The target is a response regulator receiver domain-containing protein from Ohtaekwangia.

Target sequence: MENTICFFLVDDDADDQEIFSLALQGVKASTRLEFANDGVEAITRIQNDTSFLPHCIFIDLNMPRMNGQQCLQELRKIDRISQVPIVMYSTTVHPQYLKDALHHGATDFIEKPITIEALTESLSKVFHMLKDSFAVITRSVSKS

Starting nanobody, numbered sequentially along its chain: EVQLVESGGGLVQAGGSLRLSCVASGITVRYNWLAWYRQPPGNERDWVATIALISTFYADSVKGRFTVSRDNAKNTLYLQMNSLEPEDTATYYCWDYQNEIWGQGTLVTVSS

Here is the predicted structure of the unmutated complex.
């Protein structure tokens, strides 16, 4: 059983990618981080590398070639990751963005925090949710 | 049937605190995205806060003063309101994203 939780960040900004990496290291847990620079790259990697199965996908809402909502919709068409949590990740939050994300199958939505410490806190919550979900699923299967 | 019932509203002095409750039935609060909205007298409903599965969001006007939370055992959503200002006077509504259902509201009046 693999104990490392793999995060996959889809974000076109190298500085955002580095900030996310630093924040994830602060979680103080066994994690791995993979990147895609845009939605097309993310979709292509998932489609072409069937051994790549992240535990959670983060999608930047505002990307220039394929926006995050389009990326979300395309990823949800891929059966082998249908149960993988997808979290929308944005610098701004409006109620309509939250409604649209849920409608298109997002698991959650995170506003990009101002500080690395705040981002680490958010990522820690995601990490614990992922561990709890795996534990619940495992217990449910063993009772059948 | 899905129902949301708000309570806890009332009259409070500026600088005071109040906690609103939204008791849900027909859904499980743990698994739903839920929100608080408010409607000031003579105005439209404004978004206040949202709680998703693991994340919370706040309108800029309430950040640092309001906290949304849930109690899964009581199937209840809360809004803790601190450092209240007269501008916070409104009818507060609970809303469920998945079913698009509103509660009936609870009135909060903040006096100067």
């Amino acid at each position: 059983m693999e104990n490392t939780i793999c995060f996959f960040l889809v974000d076109d900004d190298a500085d955002d990618q580095e900030i996310f990496s630093l924040a994830l290291q602060g979680v103080k847990a066994s994690t791995r981080l993979e990147f895609a620079n845009d939605g097309v790259e993310a979709i292509t990697r998932i489609q072409n590398d069937t051994s790549f199965l992240p535990h959670c996908i983060f999608i930047d809402l505002n990307m220039p070639r394929m926006n995050g909502q389009q990326c979300l919709q395309e990823l949800r068409k891929i059966d082998r990751i249908s149960q993988v949590p997808i979290v929308m990740y944005s610098t701004t939050v409006h109620p309509q963005y939250l409604k649209d994300a849920l409608h298109h199958g997002a698991t959650d939505f995170i506003e990009k925090p101002i500080t690395i410490e705040a981002l680490t806190e958010s990522l820690s919550k995601v990490f614990h949710m992922l561990k709890d979900s795996f534990a619940v699923i495992t217990r449910s299967v063993s009772k059948s | 049937e899905v129902q949301l019932v708000e309570s806890g509203g009332g009259l409070v002095q500026a600088g005071g605190s109040l906690r609103l409750s939204c008791v849900a039935s027909g859904i499980t609060v743990r698994y739903n995205w839920l929100a608080w909205y408010r409607q000031p007298p003579g105005n439209e409903r404004d978004w206040v806060a949202t709680i998703a599965l693991i994340s919370t969001f706040y309108a800029d006007s309430v950040k640092g003063r309001f906290t949304v939370s849930r109690d899964n055992a009581k199937n209840t959503l809360y809004l803790q309101m601190n450092s209240l200002e007269p501008e916070d006077t409104a009818t507060y509504y609970c809303w469920d994203y998945q079913n698009e259902i509103w509660g009936q509201g609870t009135l909060v009046t903040v006096s100067s």

Nothing here is measured in the lab: the structures are predicted, and each effect is judged by a computed score for the interface.

## Mutant 1: A52→Y

With A52→Y in CDR2, the nanobody is predicted to bind far more weakly than the starting design, our first baseline. The alanine only grazes target D108, on a strand that the neighbouring CDR2 residues hold by hydrogen bonds. With tyrosine there is no reliable pose to inspect. A plausible reading is that so large a ring cannot fit where the loop runs close to the strand. A52 stays.

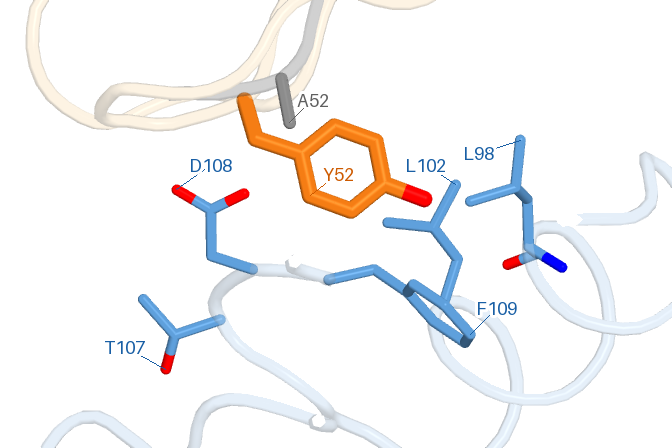
A52→Y near target T107, D108 and F109, with the old side chain in gray, the new one in orange and target residues in blue. The close-ups each come from a single predicted structure, whose polar contacts are dashed; the text goes by what most predictions agree on, which may be fewer bonds.

## Mutant 2: F57→N

The CDR2 replacement F57→N leaves predicted binding about unchanged. The phenylalanine lies against a hydrophobic patch of target V93, L98 and F109, whereas the small, polar asparagine just brushes L98.

The nanobody also repositions. Its W47 leaves target P95, its Q98 leaves L102, and its S55 loses a hydrogen bond to the F109 backbone. In exchange, binder R30 hydrogen-bonds to S133, Y31 rests on P85, and W33 bonds to the A106 backbone. These gains may offset the losses, so the tie does not show that the ring is idle. The baseline keeps F57.

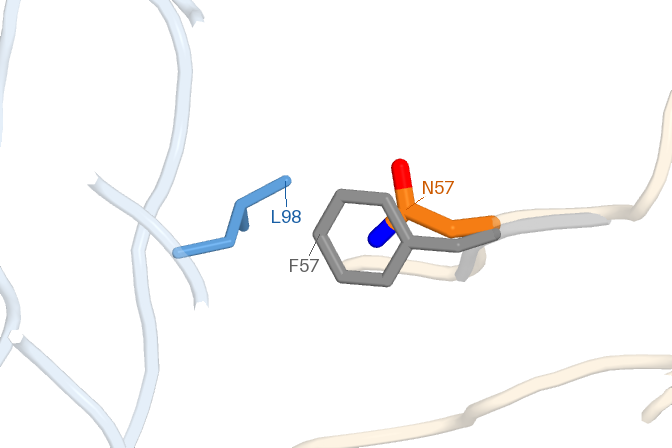
F57→N beside target L98, with the old binder superposed on the new pose.

## Mutant 3: W33→F

W33→F, in CDR1, is inferior by the score. Tryptophan spans two parts of the target, touching L98 and L102 on a helix and T107 and D108 at the start of the strand. Phenylalanine keeps all of these but L98.

The pose moves, adding some contacts, including binder Y31 on target P85, but separating W47 from P95 and F57 from V93 and breaking the S55 bond to F109. The smaller ring probably fills the space between helix and strand less well, and W33 is retained.

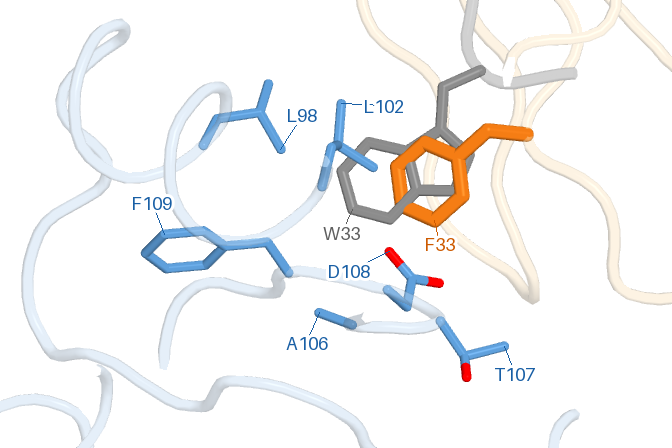
W33→F among target L98, L102, T107, D108 and F109.

## Mutant 4: L53→V

Shortening the CDR2 side chain with L53→V makes no real difference to the score. Both residues hydrogen-bond to target D108 through their own backbone, which likely explains why the side chain can change at little cost. With nothing gained, the baseline keeps leucine.

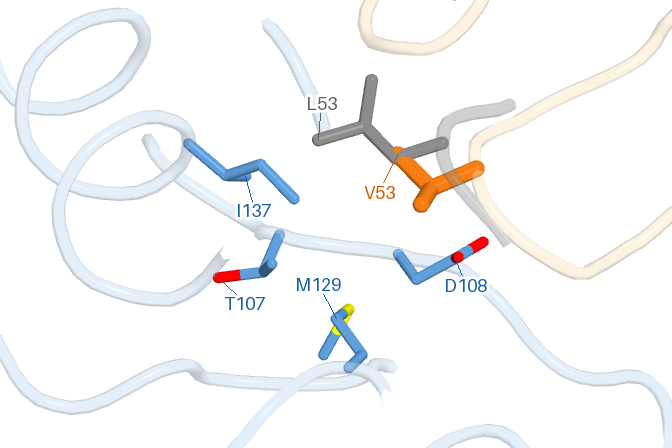
L53→V near target T107, D108 and M129.

## Mutant 5: Y97→V

The mutant carrying Y97→V in CDR3 is predicted to bind more tightly. Tyrosine lies across target L98, K99 and L102 on the helix, while valine touches only L102.

The nanobody settles differently, bringing its R30 against target S133 and its Y31 against P85 and T107. Meanwhile W47 comes off P95, and F57 comes off V93 and F109. The contacts alone do not explain the gain, though a compact aliphatic group may sit more easily against this helix than a bulky ring. This mutant becomes the baseline.

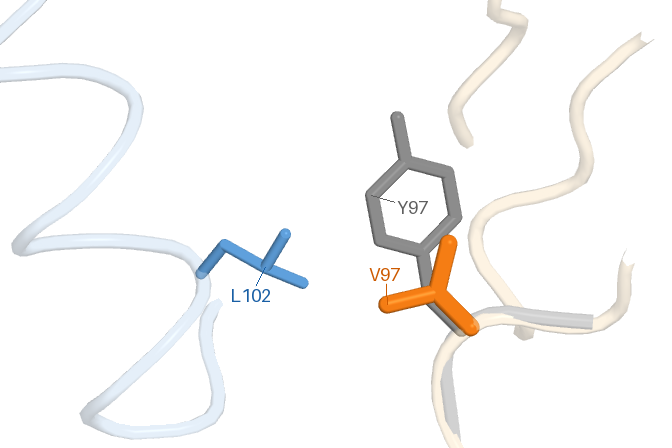
Y97→V beside target L102, with the old binder overlaid on the new pose.

## Mutant 6: W33→Y

On this baseline, W33→Y is far inferior by the score. In the current pose, tryptophan contacts target L102, T107 and D108 and hydrogen-bonds to the A106 backbone. The tyrosine mutant yields no dependable pose.

Tyrosine is aromatic and can donate a hydrogen bond, but its outline and the position of its donor differ from those of the indole. Taken with the phenylalanine result, this suggests that the site needs more than just an aromatic ring. W33 remains.

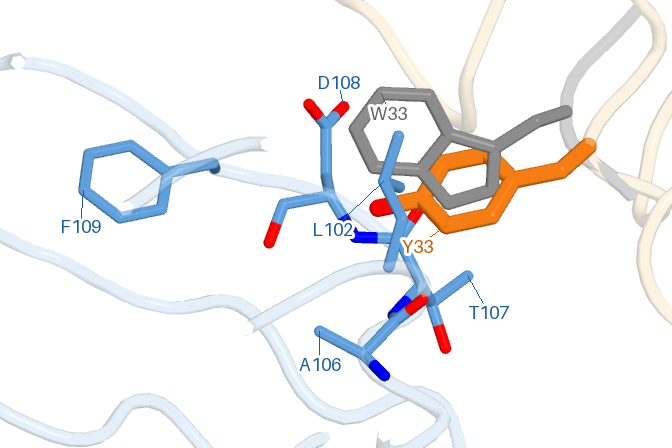
W33→Y with target L102, A106, T107 and D108 around it.

## Mutant 7: S55→R

Predicted binding becomes far weaker with S55→R in CDR2. Serine hydrogen-bonds to target D108 through both its backbone and its hydroxyl, and also bonds to the F109 backbone. Arginine keeps the bond from its own backbone and a bond to F109, and it leans on D108 and I110. However, the side-chain bond to D108 disappears, as does binder W33's contact with that residue.

One might expect arginine to pair with the aspartate, but no salt bridge forms. The position seems suited to a short polar group that fits close to the strand, so serine stays.

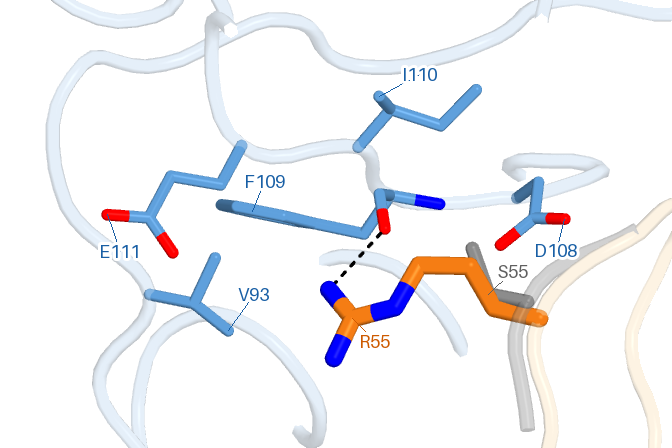
S55→R alongside target D108, F109, I110 and E111.

## Mutant 8: S55→K

Lysine at the same position, S55→K, scores far below the baseline. No trustworthy pose emerges to compare with serine's hydrogen bonds to target D108 and F109. Both long, positive side chains therefore fare badly despite the nearby acid, which suggests that fit and hydrogen-bond geometry matter more here than complementary charge. The replacement is dropped.

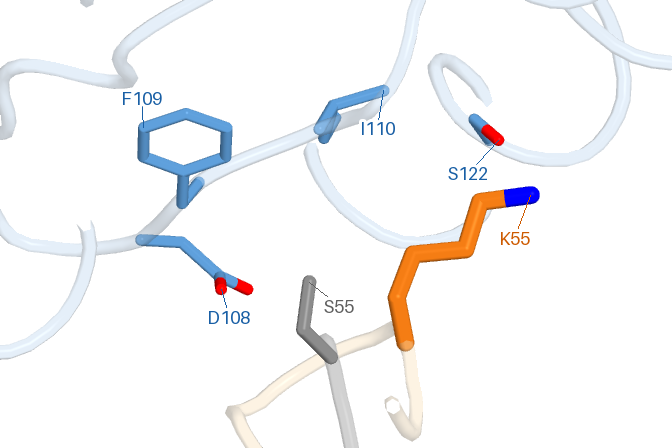
S55→K next to target D108, F109 and I110.

## Mutant 9: T28→V

T28→V, in CDR1, is predicted to bind about as tightly as the baseline. Threonine has no consistent contact with the target, and the similarly shaped valine picks up target V136. That hydrophobic contact is probably too peripheral to matter, and T28 is kept.

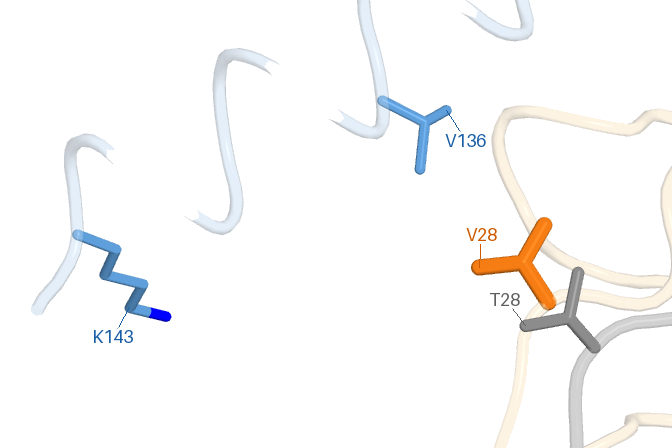
T28→V near target V136 and K143.

## Mutant 10: V97→I

Adding a carbon in CDR3 with V97→I gives a mutant that is superior by the score. Valine reaches only target L102. Isoleucine keeps that contact, extends to K99, and hydrogen-bonds to H103 through its backbone.

The pose shifts again. Binder W47 returns to target P95, T50 meets L98 and I54 meets M129, while R30 and Y31 give up the contacts they gained with valine. Across tyrosine, valine and isoleucine, the inference is that this spot prefers a branched aliphatic residue with enough length to reach along the helix. I97 is carried forward.

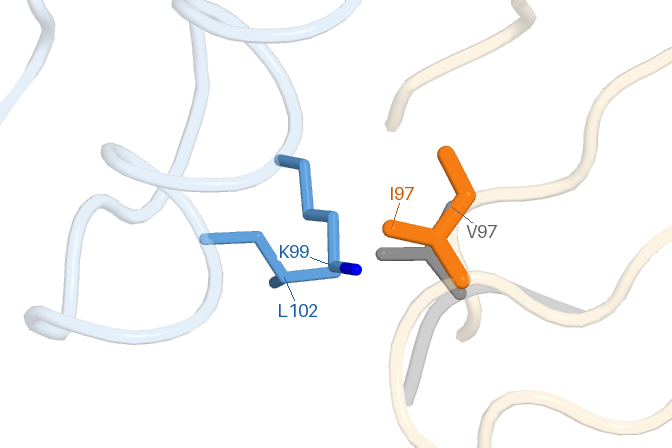
V97→I against target K99 and L102, with the old binder superposed on the new pose.

## Mutant 11: I54→T

The CDR2 replacement I54→T is predicted to tighten binding. Isoleucine hydrogen-bonds to target D108 through its backbone and rests on K125, V126 and M129, on another helix. Threonine gives up M129 but keeps the rest, and it now also packs against D108 and offers it a side-chain hydrogen bond.

Nearby, binder S55 loses its side-chain bond to D108, while L53 closes onto T107 and D108 and W33 reaches F109. Threonine appears to suit this mixed environment, with a hydroxyl for the aspartate and a methyl for the nonpolar surface. The baseline now carries T54 and I97.

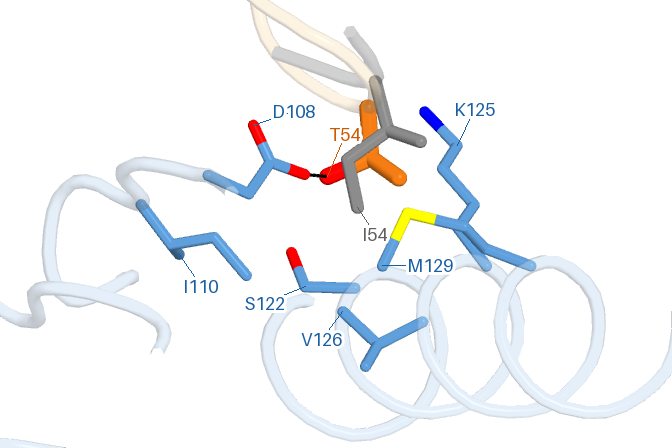
I54→T amid target D108, K125, V126 and M129.

## Mutant 12: T54→V

With T54→V, the design is inferior by the score. Valine keeps the backbone bond to target D108 and touches K125 and M129, but it loses the side-chain bond to D108 and the packing against D108 and V126.

This is a useful comparison, because valine is nearly the shape of threonine, with a methyl in place of the hydroxyl. Since threonine outperforms both valine and isoleucine, its advantage most likely comes from the hydroxyl rather than its size. T54 stays.

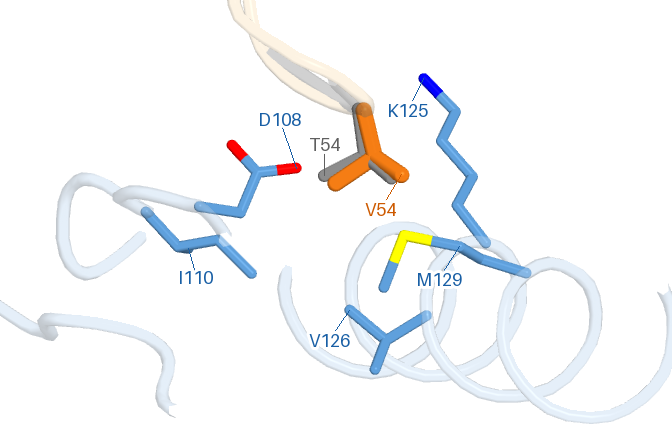
T54→V among target D108, K125, V126 and M129.

## Mutant 13: W95→Q

The score hardly moves for W95→Q in CDR3. Tryptophan lies against target K99, and glutamine makes no lasting contact. Packing on a flexible lysine apparently contributes little here, in contrast to the more extensive contacts of the tryptophan in CDR1. The baseline retains W95.

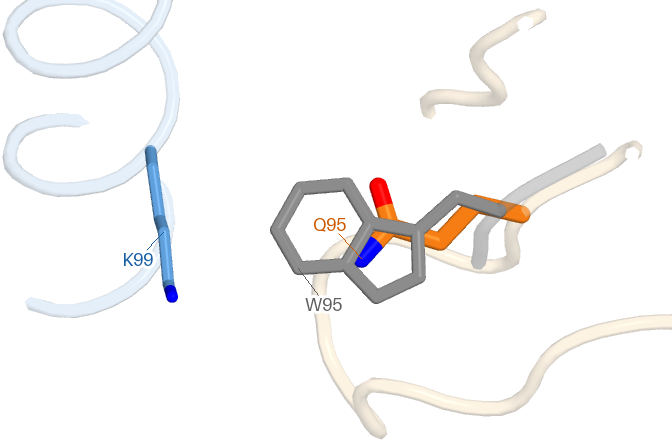
W95→Q beside target K99.

## Mutant 14: F57→G

Removing the side chain with F57→G gives far weaker predicted binding. The ring covers target V93, L98 and F109, whereas glycine only skims V93 and E111. Binder T50 also loses L98, and in CDR3 both I97 and E100 lose their contacts with H103. New contacts from W33 to A106 and from A52 to F109 do not make up for this.

Asparagine was tolerated here, but on an earlier baseline and with a rearranged pose. Glycine may cost more because it uncovers the hydrophobic patch without such compensation, and it may loosen the backbone too. F57 is kept.

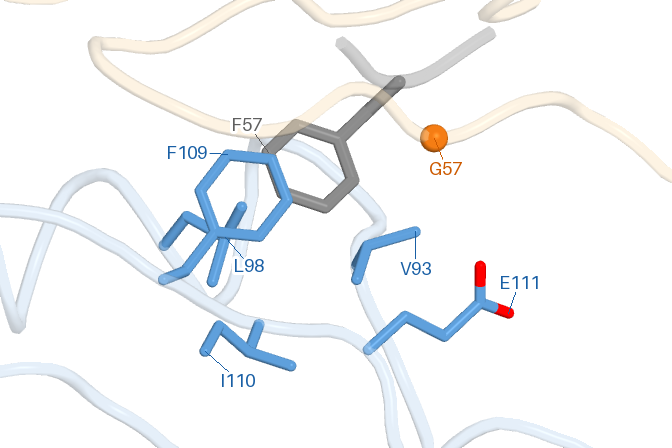
F57→G facing target V93, L98, F109 and E111.

## Mutant 15: W33→Q

The CDR1 mutant W33→Q is predicted to bind more weakly than the baseline. Tryptophan now contacts target L98, L102, T107, D108 and F109 and hydrogen-bonds to the T107 backbone. Glutamine preserves that bond but packs only against T107.

As the pose shifts, binder L53 trades its backbone bond to D108 for one with the T107 backbone, A52 meets D108, and S55 regains its side-chain bond to D108. W47 and T50 lose their hold on the helix. The hydrogen bond at position 33 is evidently not enough without the broad indole surface, and W33 stays.

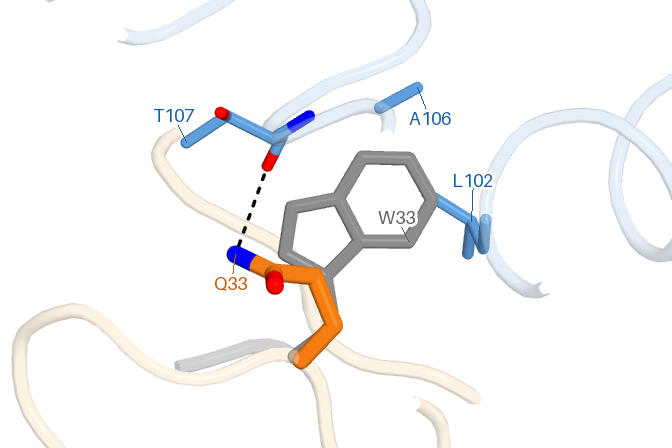
W33→Q near target L102, A106 and T107, with the old binder overlaid on the new pose.

## What the target wants

The best design is mutant 11, which differs from the start by I54→T and Y97→I. It is predicted to bind far more tightly than the starting nanobody, with a confidently modelled interface.

Final sequence: EVQLVESGGGLVQAGGSLRLSCVASGITVRYNWLAWYRQPPGNERDWVATIALTSTFYADSVKGRFTVSRDNAKNTLYLQMNSLEPEDTATYYCWDIQNEIWGQGTLVTVSS

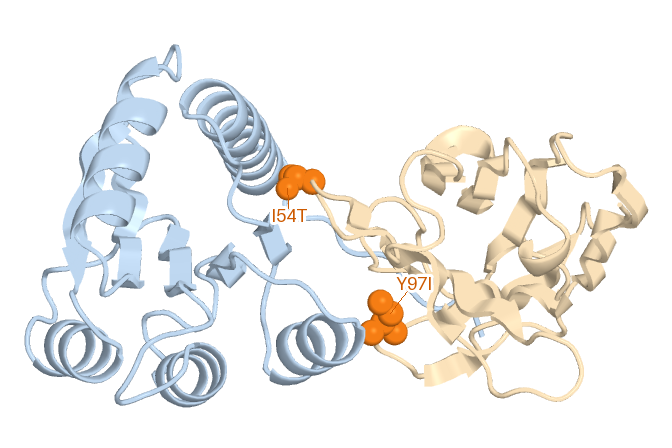
The final complex, with the target in pale blue, the binder in pale orange and the side chains that differ from the start as orange spheres.

The predictions favor a binder that holds the target's strand at D108 and F109 by hydrogen bonds while covering the adjacent helix around L98 and L102. Tryptophan at binder position 33 bridges the two and outperforms phenylalanine, tyrosine and glutamine. Along the strand, the preference is for small residues: alanine at 52, threonine at 54 with its hydroxyl on D108, and serine at 55 bonding to the F109 backbone.

On the helix, a branched aliphatic residue at 97 is favored, with isoleucine the best of those tried against target K99 and L102. Phenylalanine at 57 covers V93, L98 and F109, although asparagine matched it in an earlier setting. Binder positions 28, 53 and 95 each tolerate the replacement tried, without gain.

The changes to avoid, according to these predictions, are a bulky ring at 52, a purely hydrophobic side chain at 54, a long positive one at 55, glycine at 57 and loss of the indole at 33.